Side-chain edits in a nanobody designed against a bacterial heme-binding protein

The surface covered by the binder was a patch of helix, strand and loop on a bacterial heme-binding protein, with charged, polar and hydrophobic side chains lying close together. The binder was a nanobody of 120 residues. All structures and binding effects described here were computed rather than measured, and they may be mistaken.

Target sequence: MMISLDLAKQLTSIAIKQAEQQEFNICVSVVDLAGLLVHFQRMDDAPLGAIDVAVKKARTAALFQTNSAELGTMAKPGGAIYTLEATNGGLISFGGGVMIRNEQGKVIGAIGVAGATLEADEAIAQFAVQQ

Starting nanobody sequence: QVQLQESGGGLVQPGGSLRLSCTASESIYNLYLMGWYRQISGKERELVARISIDSGRTDYSDSVKGRFTITRDNTKNTVYLQMNSLKRGDTAVYYCNAKKTFLVKDYEIWGQGTQVTVSS

Structure prediction before any mutation:
């Protein structure tokens, strides 16, 4: 149940193309189900802080098998898991981290997108996995 | 807990059309599979149509192929079932179904059902 490099490169390419069309400069990471990095790309003008954020968004979605936006609904100040981000060496509990599934519906990894707006990061990640 | 709200059921004559809607109480991006099942009186619940939220791939039972179409509108968290060329045999309670993964566990969610009656 491991995402292939070929699929990871394909999803990354789709995300980058979406970002280019919207005039955003992003970082994209793809991790396997264990949260280990499979593929990463940084656009030339992406904010440097997006490097770590993209990786952590993907890792968060993989480790919890839950999109980072959904975790964010519970991890807001005052939320039941507000301290989640301080675990696992640092996580990201807002949009842009999305599970990747195989044809049978099983989670095989995750993609993380960072460097645009919060909404655009999420939309690009969602678009990529839906292709 | 995800809730599914169906609408669009009703009474229709043979050959008519209806469109069912199913709206999820949270982002459809949190779900990986949505679809429609039906229960014809005296029978077990059976698959009608389903759609993968990720890929958009669809699957239809043989009894409805060519007559029914499942689509999604991710911006409205809604899945639609367009039912054309309805037959008396399509009379059933139609249930929306969804599947999600949350904190490593898989969940199956059902709506309360909406009645479709095909009669003259």
């Amino acid at each position: 149940m491991m995402i292939s490099l070929d699929l990871a490169k394909q999803l990354t390419s789709i995300a980058i193309k979406q970002a280019e069309q919207q005039e955003f400069n992003i970082c994209v990471s793809v991790v396997d189900l264990a949260g280990l990095l499979v593929h990463f790309q940084r656009m030339d003008d992406a904010p440097l802080g997006a490097i770590d954020v993209a990786v952590k968004k993907a890792r968060t979605a993989a480790l919890f098998q839950t999109n980072s936006a959904e975790l964010g609904t519970m991890a807001k100040p005052g939320g039941a898991i507000y301290t989640l981000e301080a675990t696992n060496g640092g996580l990201i509990s807002f949009g842009g981290g999305v599970m990747i599934r195989n044809e049978q519906g099983k989670v095989i990894g995750a993609i993380g997108v960072a460097g645009a707006t919060l909404e655009a990061d999420e939309a690009i990640a969602q678009f990529a996995v839906q292709q | 807990q995800v809730q599914l709200q169906e609408s669009g059921g009703g009474l229709v004559q043979p050959g008519g059309s209806l469109r069912l809607s199913c709206t999820a109480s949270e982002s459809i991006y949190n779900l990986y599979l949505m679809g429609w099942y039906r229960q014809i009186s005296g029978k077990e619940r059976e698959l009608v149509a389903r759609i993968s939220i990720d890929s958009g791939r669809t699957d239809y039972s043989d009894s409805v192929k060519g007559r029914f179409t499942i689509t999604r509108d991710n911006t409205k968290n809604t899945v639609y079932l367009q039912m054309n060329s309805l037959k008396r045999g399509d009379t059933a309670v139609y249930y929306c179904n969804a599947k999600k993964t949350f904190l490593v566990k898989d969940y199956e969610i059902w709506g309360q059902g909406t009645q479709v009656t095909v009669s003259s």

Residues are numbered sequentially along each chain, not by an antibody scheme. In the starting model, the nanobody's CDR3 loop lay mainly along the target stretch from F64 to M74. CDR1 reached target N67, E70, R101 and G105 and the helix carrying Q126 and Q130, while CDR2 faced target R101 and E103. Each mutant was made from the best nanobody so far, called the reference, and was compared with it.

The first mutant changed F to I at position 102, and the bottom line was poorer predicted binding. In CDR3 of the reference, F102 rested against target T66, E70 and M74. The mutant could not be placed reliably on the target, so its contacts were unknown. Isoleucine is also hydrophobic, but it is smaller and branches near the backbone, and it probably could not cover the same surface as the flat ring.

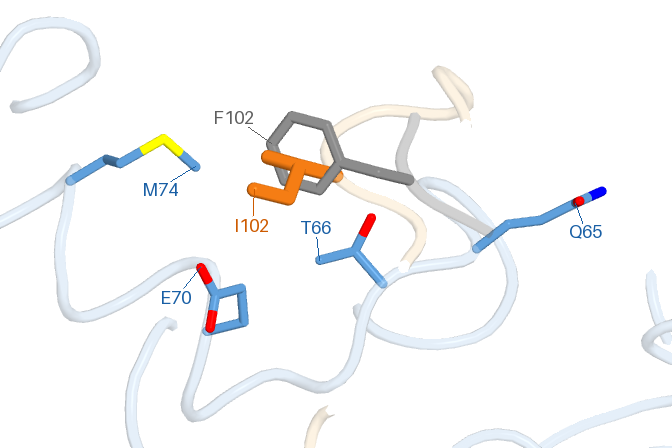
F to I at binder position 102 is shown near target T66, E70 and M74, with the old side chain in gray, the new one in orange and target residues in blue. Only one of the repeated predictions is pictured each time, with dashes for its possible hydrogen bonds; some don't hold up in repeat predictions, and the text doesn't count them.

As a result of Y to F at position 29, K to H at position 100 and L to E at position 103, predicted affinity decreased. Binder Y29 had leaned on target Q126 and Q130, binder K100 had formed a salt bridge with target E70, and binder L103 had lain against target F64. No dependable model of the new complex emerged. A mostly uncharged histidine would weaken the salt bridge, and a glutamate would put charge beside a hydrophobic ring, but the loss could not be assigned to one edit.

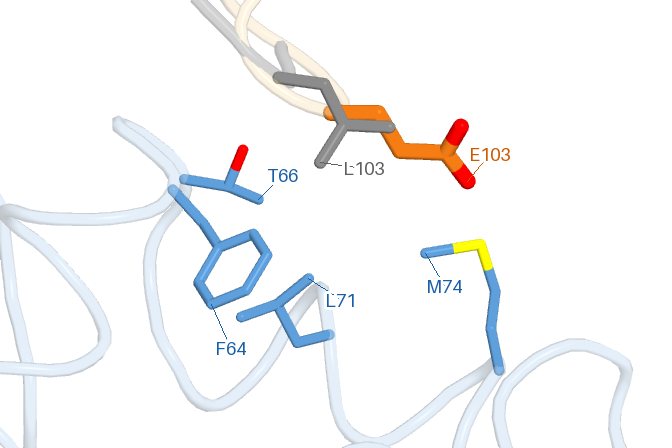
L to E at binder position 103 is shown with target F64, T66, L71 and M74.

The effect of D to L at position 54 on modelled binding was negative. D54, in CDR2, had made a salt bridge with target R101, and the mutant's binding geometry was uncertain. Leucine is close to aspartate in shape but offers neither a charge nor side-chain hydrogen bonds, so the loss of a polar partner for the target was a plausible cause.

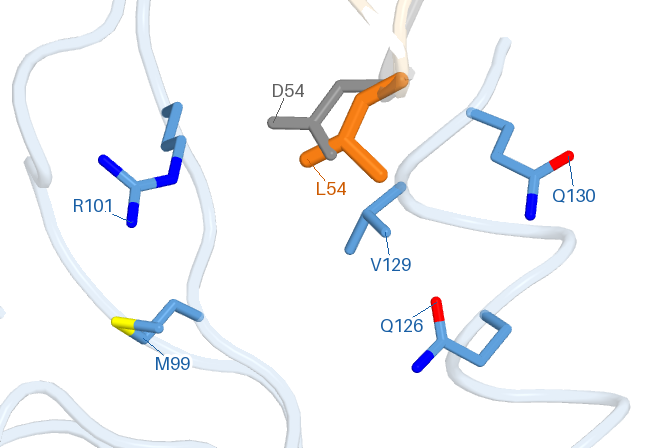
D to L at binder position 54 is shown with target M99, R101 and V129.

Against the reference, Y to R at position 32 was predicted to bind worse. The ring of Y32, in CDR1, had contacted target R101 and G105. The mutant had no well-defined placement, but the edit would bring a positive charge next to the target's arginine, which suggested repulsion in addition to the loss of the ring.

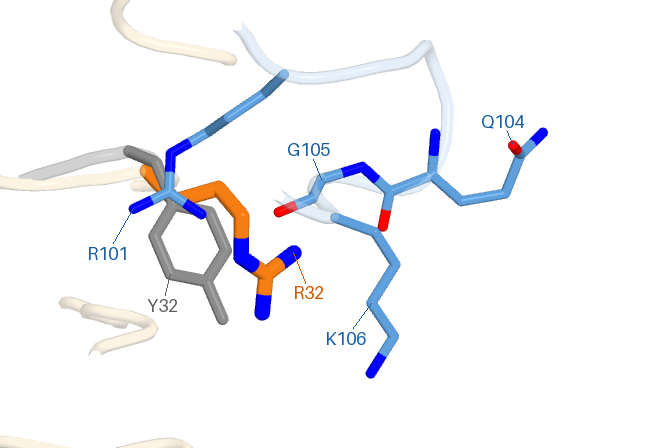
Y to R at binder position 32 is overlaid on the reference pose, near target R101, Q104, G105 and K106.

For L to S at position 103, the result was poorer computed binding. Binder L103 had touched target F64 and used its backbone to hydrogen-bond with target F64 and T66. Serine could in principle keep those bonds, so the missing hydrophobic bulk was the likelier cause, although the model was too uncertain to confirm this. The starting design remained the reference.

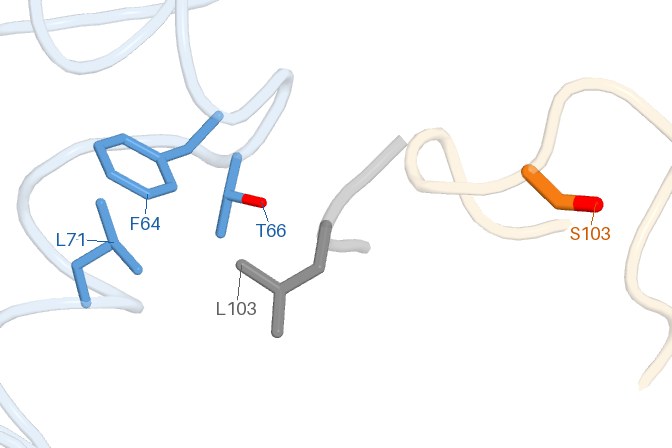
L to S at binder position 103 is overlaid on the reference pose, near target F64, T66 and L71.

With Y to N at position 29 and V to Y at position 104, predicted affinity increased. Binder N29 kept the backbone hydrogen bond to target N67 and the contact with target Q126, and it hydrogen-bonded to target Q130, which the tyrosine had only rested against. Binder V104 had touched target Q65 and shared a backbone hydrogen bond with target F64. Y104 exchanged that bond for hydrogen bonds to the backbone of target A62 and L63, and it spread over target L63, F64 and Q65. Either edit could have supplied the gain, and both entered the new reference.

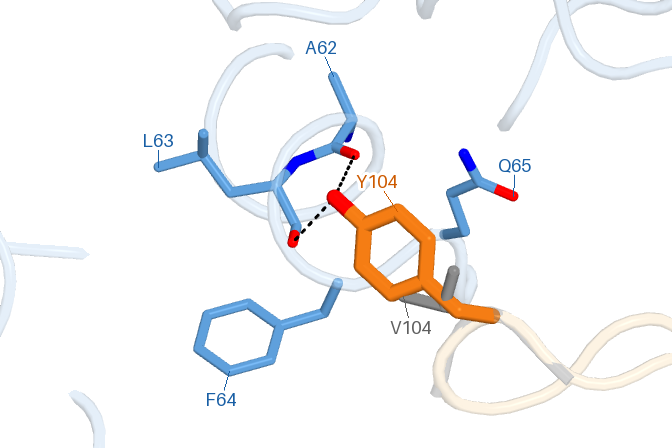
V to Y at binder position 104 is shown with target A62, L63, F64 and Q65.

The combined effect of Y to D at position 32, T to Q at position 101 and Y to H at position 104 on predicted binding was strongly negative. Binder Y32 had lain against target R101, binder T101 had hydrogen-bonded to the same arginine, and binder Y104 had covered target L63 to Q65. The new contacts could not be established. Replacing two tyrosines with smaller, more polar residues may have loosened both areas at once, but the individual costs were not separable.

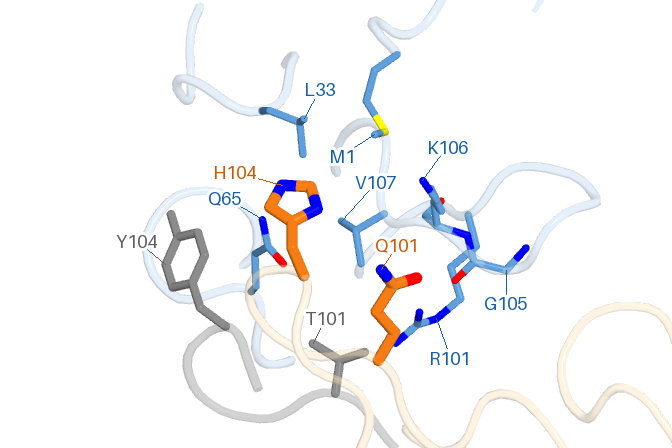
Y to H at binder position 104 and T to Q at position 101 are overlaid on the reference pose, with target residues including Q65, R101 and V107.

The mutant with T to Y at position 101 fared worse than the reference in predicted binding. The edit replaced the small CDR3 side chain that had hydrogen-bonded to target R101, and no trustworthy arrangement of the complex was obtained. Tyrosine holds its hydroxyl much farther from the backbone, so it may have missed the bond or crowded the site.

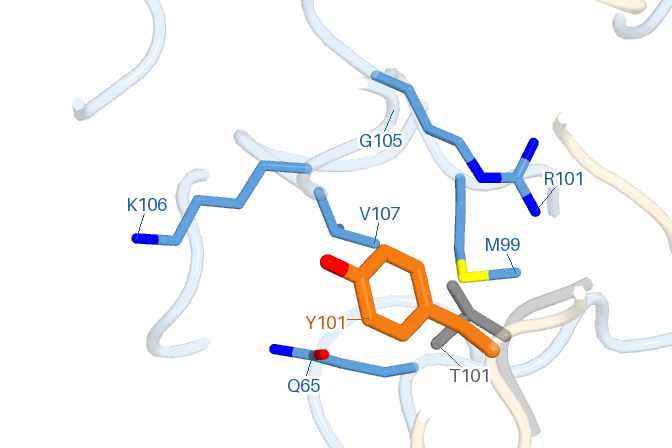
T to Y at binder position 101 is shown with target Q65, M99, R101 and V107.

The bottom line on N to F at position 30 was essentially unaffected binding in the model. N30, in CDR1, had contacted target E70, and the ring reached both A69 and E70 in that helix. However, the neighbouring binder N29 lost its hydrogen bond to target Q130, which may have cancelled the benefit. The reference was left as it was.

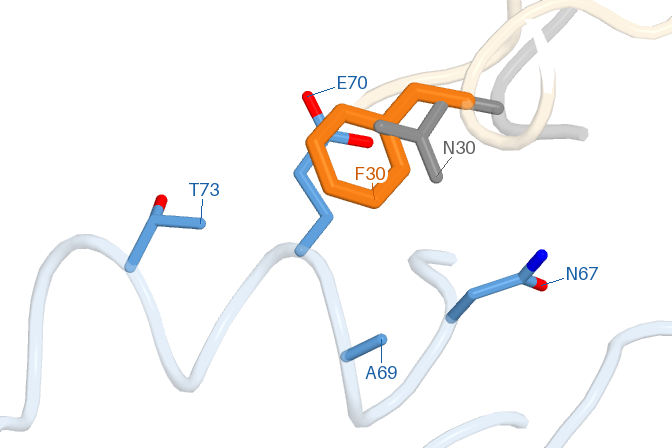
N to F at binder position 30 is shown with target N67, A69, E70 and T73.

As a result of D to Q at position 54, computed affinity increased. The salt bridge to target R101 gave way to hydrogen bonds with the backbone of target M99 and R101, and the glutamine also fitted against target R101 and V129. Its longer side chain ends in an amide that can both donate and accept hydrogen bonds, which suits exposed strand backbone. Together with the leucine result, this suggested that the position needed suitably placed polar groups more than a negative charge. The edit was carried forward.

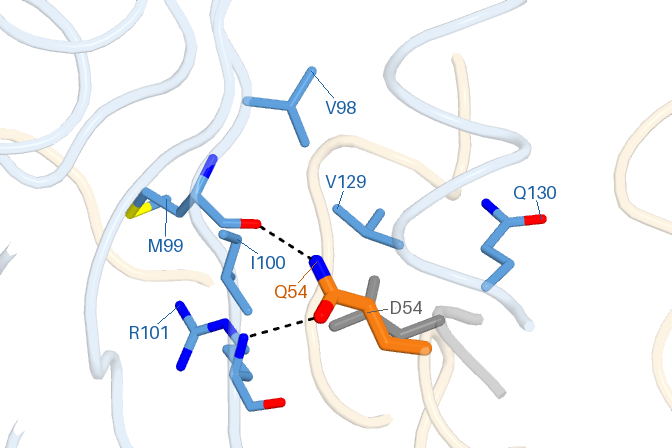
D to Q at binder position 54 is shown with target V98 to R101, V129 and Q130.

The effect of N to F at position 30 together with Y to F at position 32 on predicted binding was neutral. Binder F30 touched target A69 where the asparagine had touched E70, and binder F32 lay against target R101 as the tyrosine had. The ring therefore appeared sufficient to maintain that contact without a hydroxyl. This mutant was not adopted.

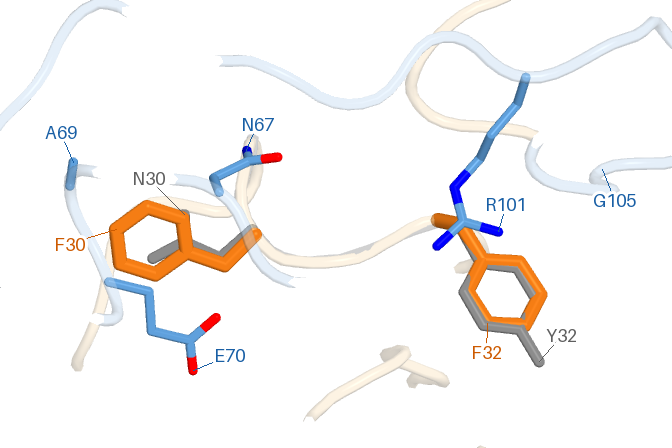
N to F at binder position 30 and Y to F at position 32 are shown with target A69, E70, R101 and G105.

Compared with the reference, R to N at position 57 gave about equivalent predicted binding. R57, in CDR2, had formed a salt bridge with target E103 in the starting design, but in the current reference it only grazed target E103 and Q104. The asparagine made similarly marginal contact with target E103, so there was apparently little to lose or gain. The arginine was retained.

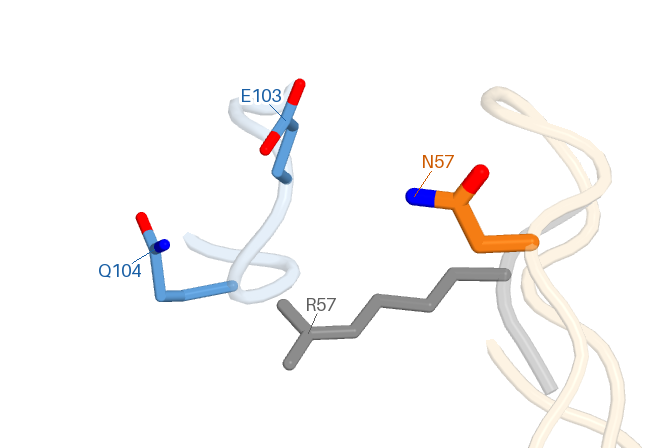
R to N at binder position 57 is shown with target E103 and Q104.

For N to F at position 30, S to L at position 52 and L to M at position 103, the net result was improved predicted binding. Binder F30 added target A69 to the existing contact with E70. In CDR2, S52 had had no consistent partner, whereas L52 reached target Q104. Binder M103 preserved the leucine's contact with target F64 and its backbone hydrogen bonds to target F64 and T66. The earlier neutral results with F30 hinted that the gain came from the other edits or from the combination, but no mutant settled this. All three passed into the reference.

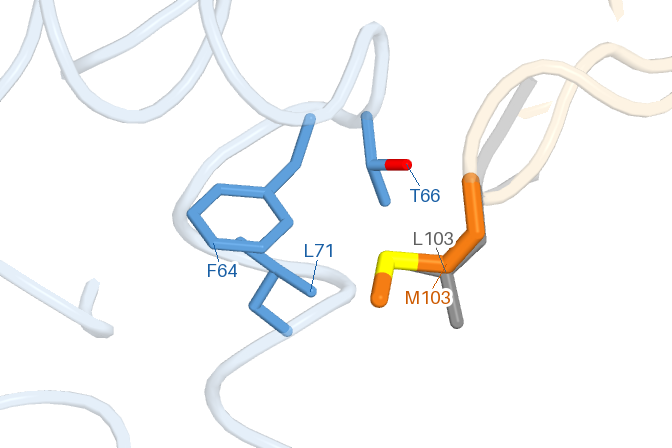
L to M at binder position 103 is shown with target F64, T66 and L71.

Following F to N at position 30, Q to S at position 54 and K to R at position 100, predicted affinity fell sharply. Binder N30 only brushed target N67 and E70, where the ring had rested on A69 and E70. Binder S54 lost the hydrogen bonds to the backbone of target M99 and R101 and made only faint contacts, presumably because serine was too short. Binder R100 kept the salt bridge with target E70. The contacts thus pointed to positions 54 and 30, without isolating either.

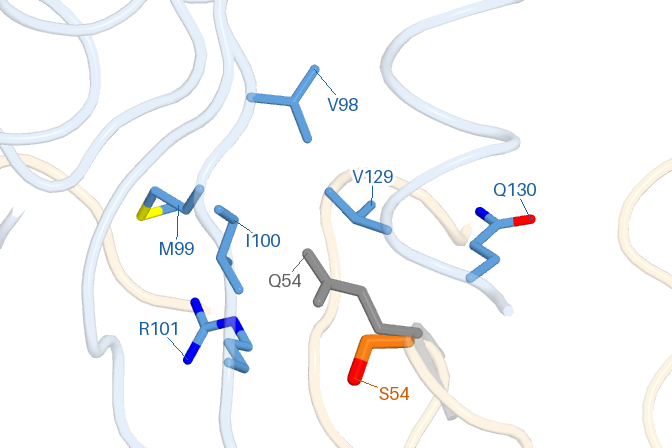
Q to S at binder position 54 is shown with target V98 to R101, V129 and Q130.

The effect of L to F at position 31 and Y to F at position 32 on modelled binding was neutral. Neither leucine nor phenylalanine at position 31, in CDR1, had a lasting contact with the target, and binder F32 again kept the ring against target R101. The reference did not change.

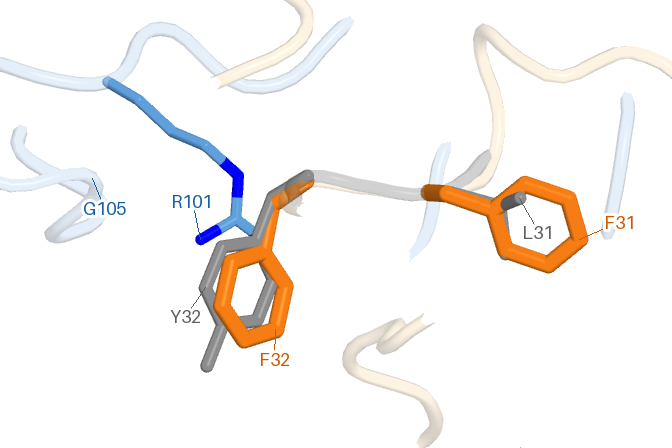
L to F at binder position 31 and Y to F at position 32 are shown with target R101 and G105.

Against the same reference, L to F at position 31 alone was predicted to bind better. The contacts did not explain this: binder F31 still had no regular partner on the target, and binder M103 lost its backbone hydrogen bond with target F64. An influence on the shape of CDR1 was possible but unproven. Comparison with the preceding mutant suggested that tyrosine was preferable to phenylalanine at position 32, at least beside F31. The edit was kept.

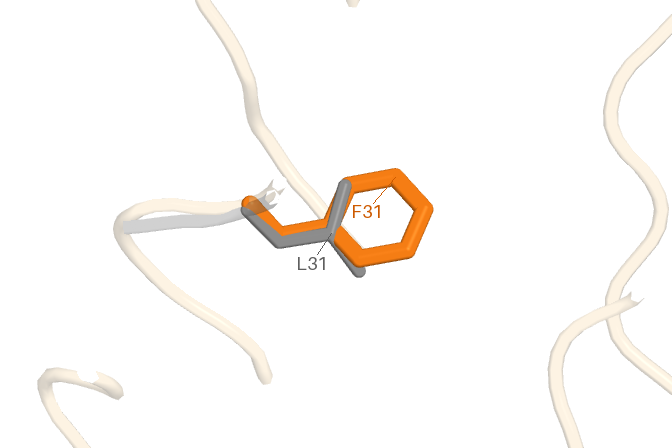
L to F at binder position 31 is shown, with no target residue near enough to be drawn.

The bottom line on E to I at position 26, Y to G at position 32 and F to I at position 102 was much poorer predicted binding. Binder I26 removed a negative charge from the vicinity of target E70 but found no stable contact, and binder G32 scarcely reached target R101. Binder I102 kept target T66 and E70 but lost L71 and M74, both of which the ring had covered, and binder M103 also lost target L71. Elsewhere, binder L52 gained contact with target G105, and hydrogen bonds returned from binder T101 to target R101 and from binder M103 to target F64. These gains did not compensate, and the removal of two aromatic rings was the likeliest reason.

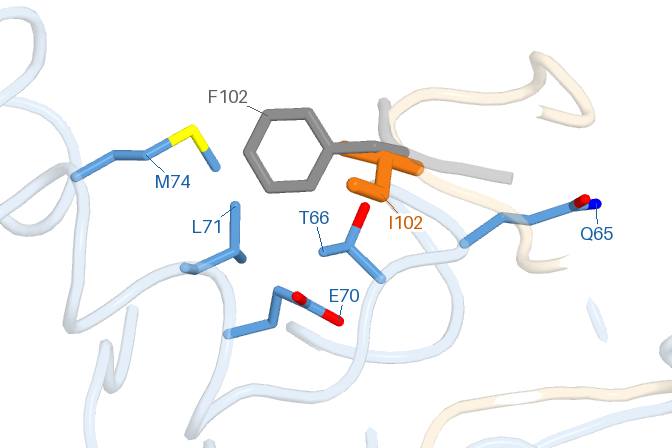
F to I at binder position 102 is shown with target T66, E70, L71 and M74.

The best design overall was the reference obtained with L to F at position 31. It also carried Y to N at position 29, N to F at position 30, S to L at position 52, D to Q at position 54, L to M at position 103 and V to Y at position 104. Its interface was modelled with confidence, and it was predicted to bind far better than the starting nanobody.

Final nanobody sequence: QVQLQESGGGLVQPGGSLRLSCTASESINFFYLMGWYRQISGKERELVARILIQSGRTDYSDSVKGRFTITRDNTKNTVYLQMNSLKRGDTAVYYCNAKKTFMYKDYEIWGQGTQVTVSS

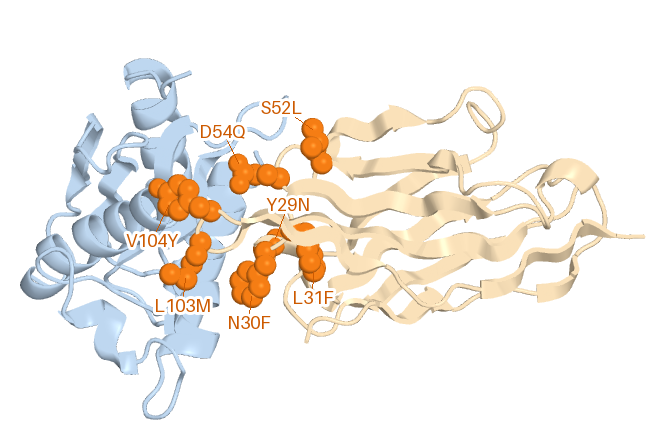
The whole final complex is shown with the target in pale blue, the binder in pale orange and the side chains that differ from the start as orange spheres.

For this target, the predictions favored large hydrophobic or aromatic side chains in CDR3. These were phenylalanine at position 102 over target T66, E70, L71 and M74, methionine or leucine at position 103 against target F64, and tyrosine at position 104 across target L63 to Q65, with a hydrogen bond to the backbone there. A positive residue at binder position 100 paired with target E70. Around target R101, the predictions favored an aromatic ring at binder position 32, preferably tyrosine, and a glutamine at position 54 that could reach the strand backbone. Binder N29, F30 and L52 added contacts, although they, like M103 and Y104, improved the design only as parts of combined edits. Binder F31 helped without a direct contact.

The predictions disfavored isoleucine at binder position 102, serine at 103, arginine at 32, leucine at 54 and tyrosine at 101. Combined mutants also cautioned against acidic residues at 32 or 103 and very short ones at 32 or 54. Overall, they favored keeping aromatic cover on the target and using polar side chains long enough to reach its backbone.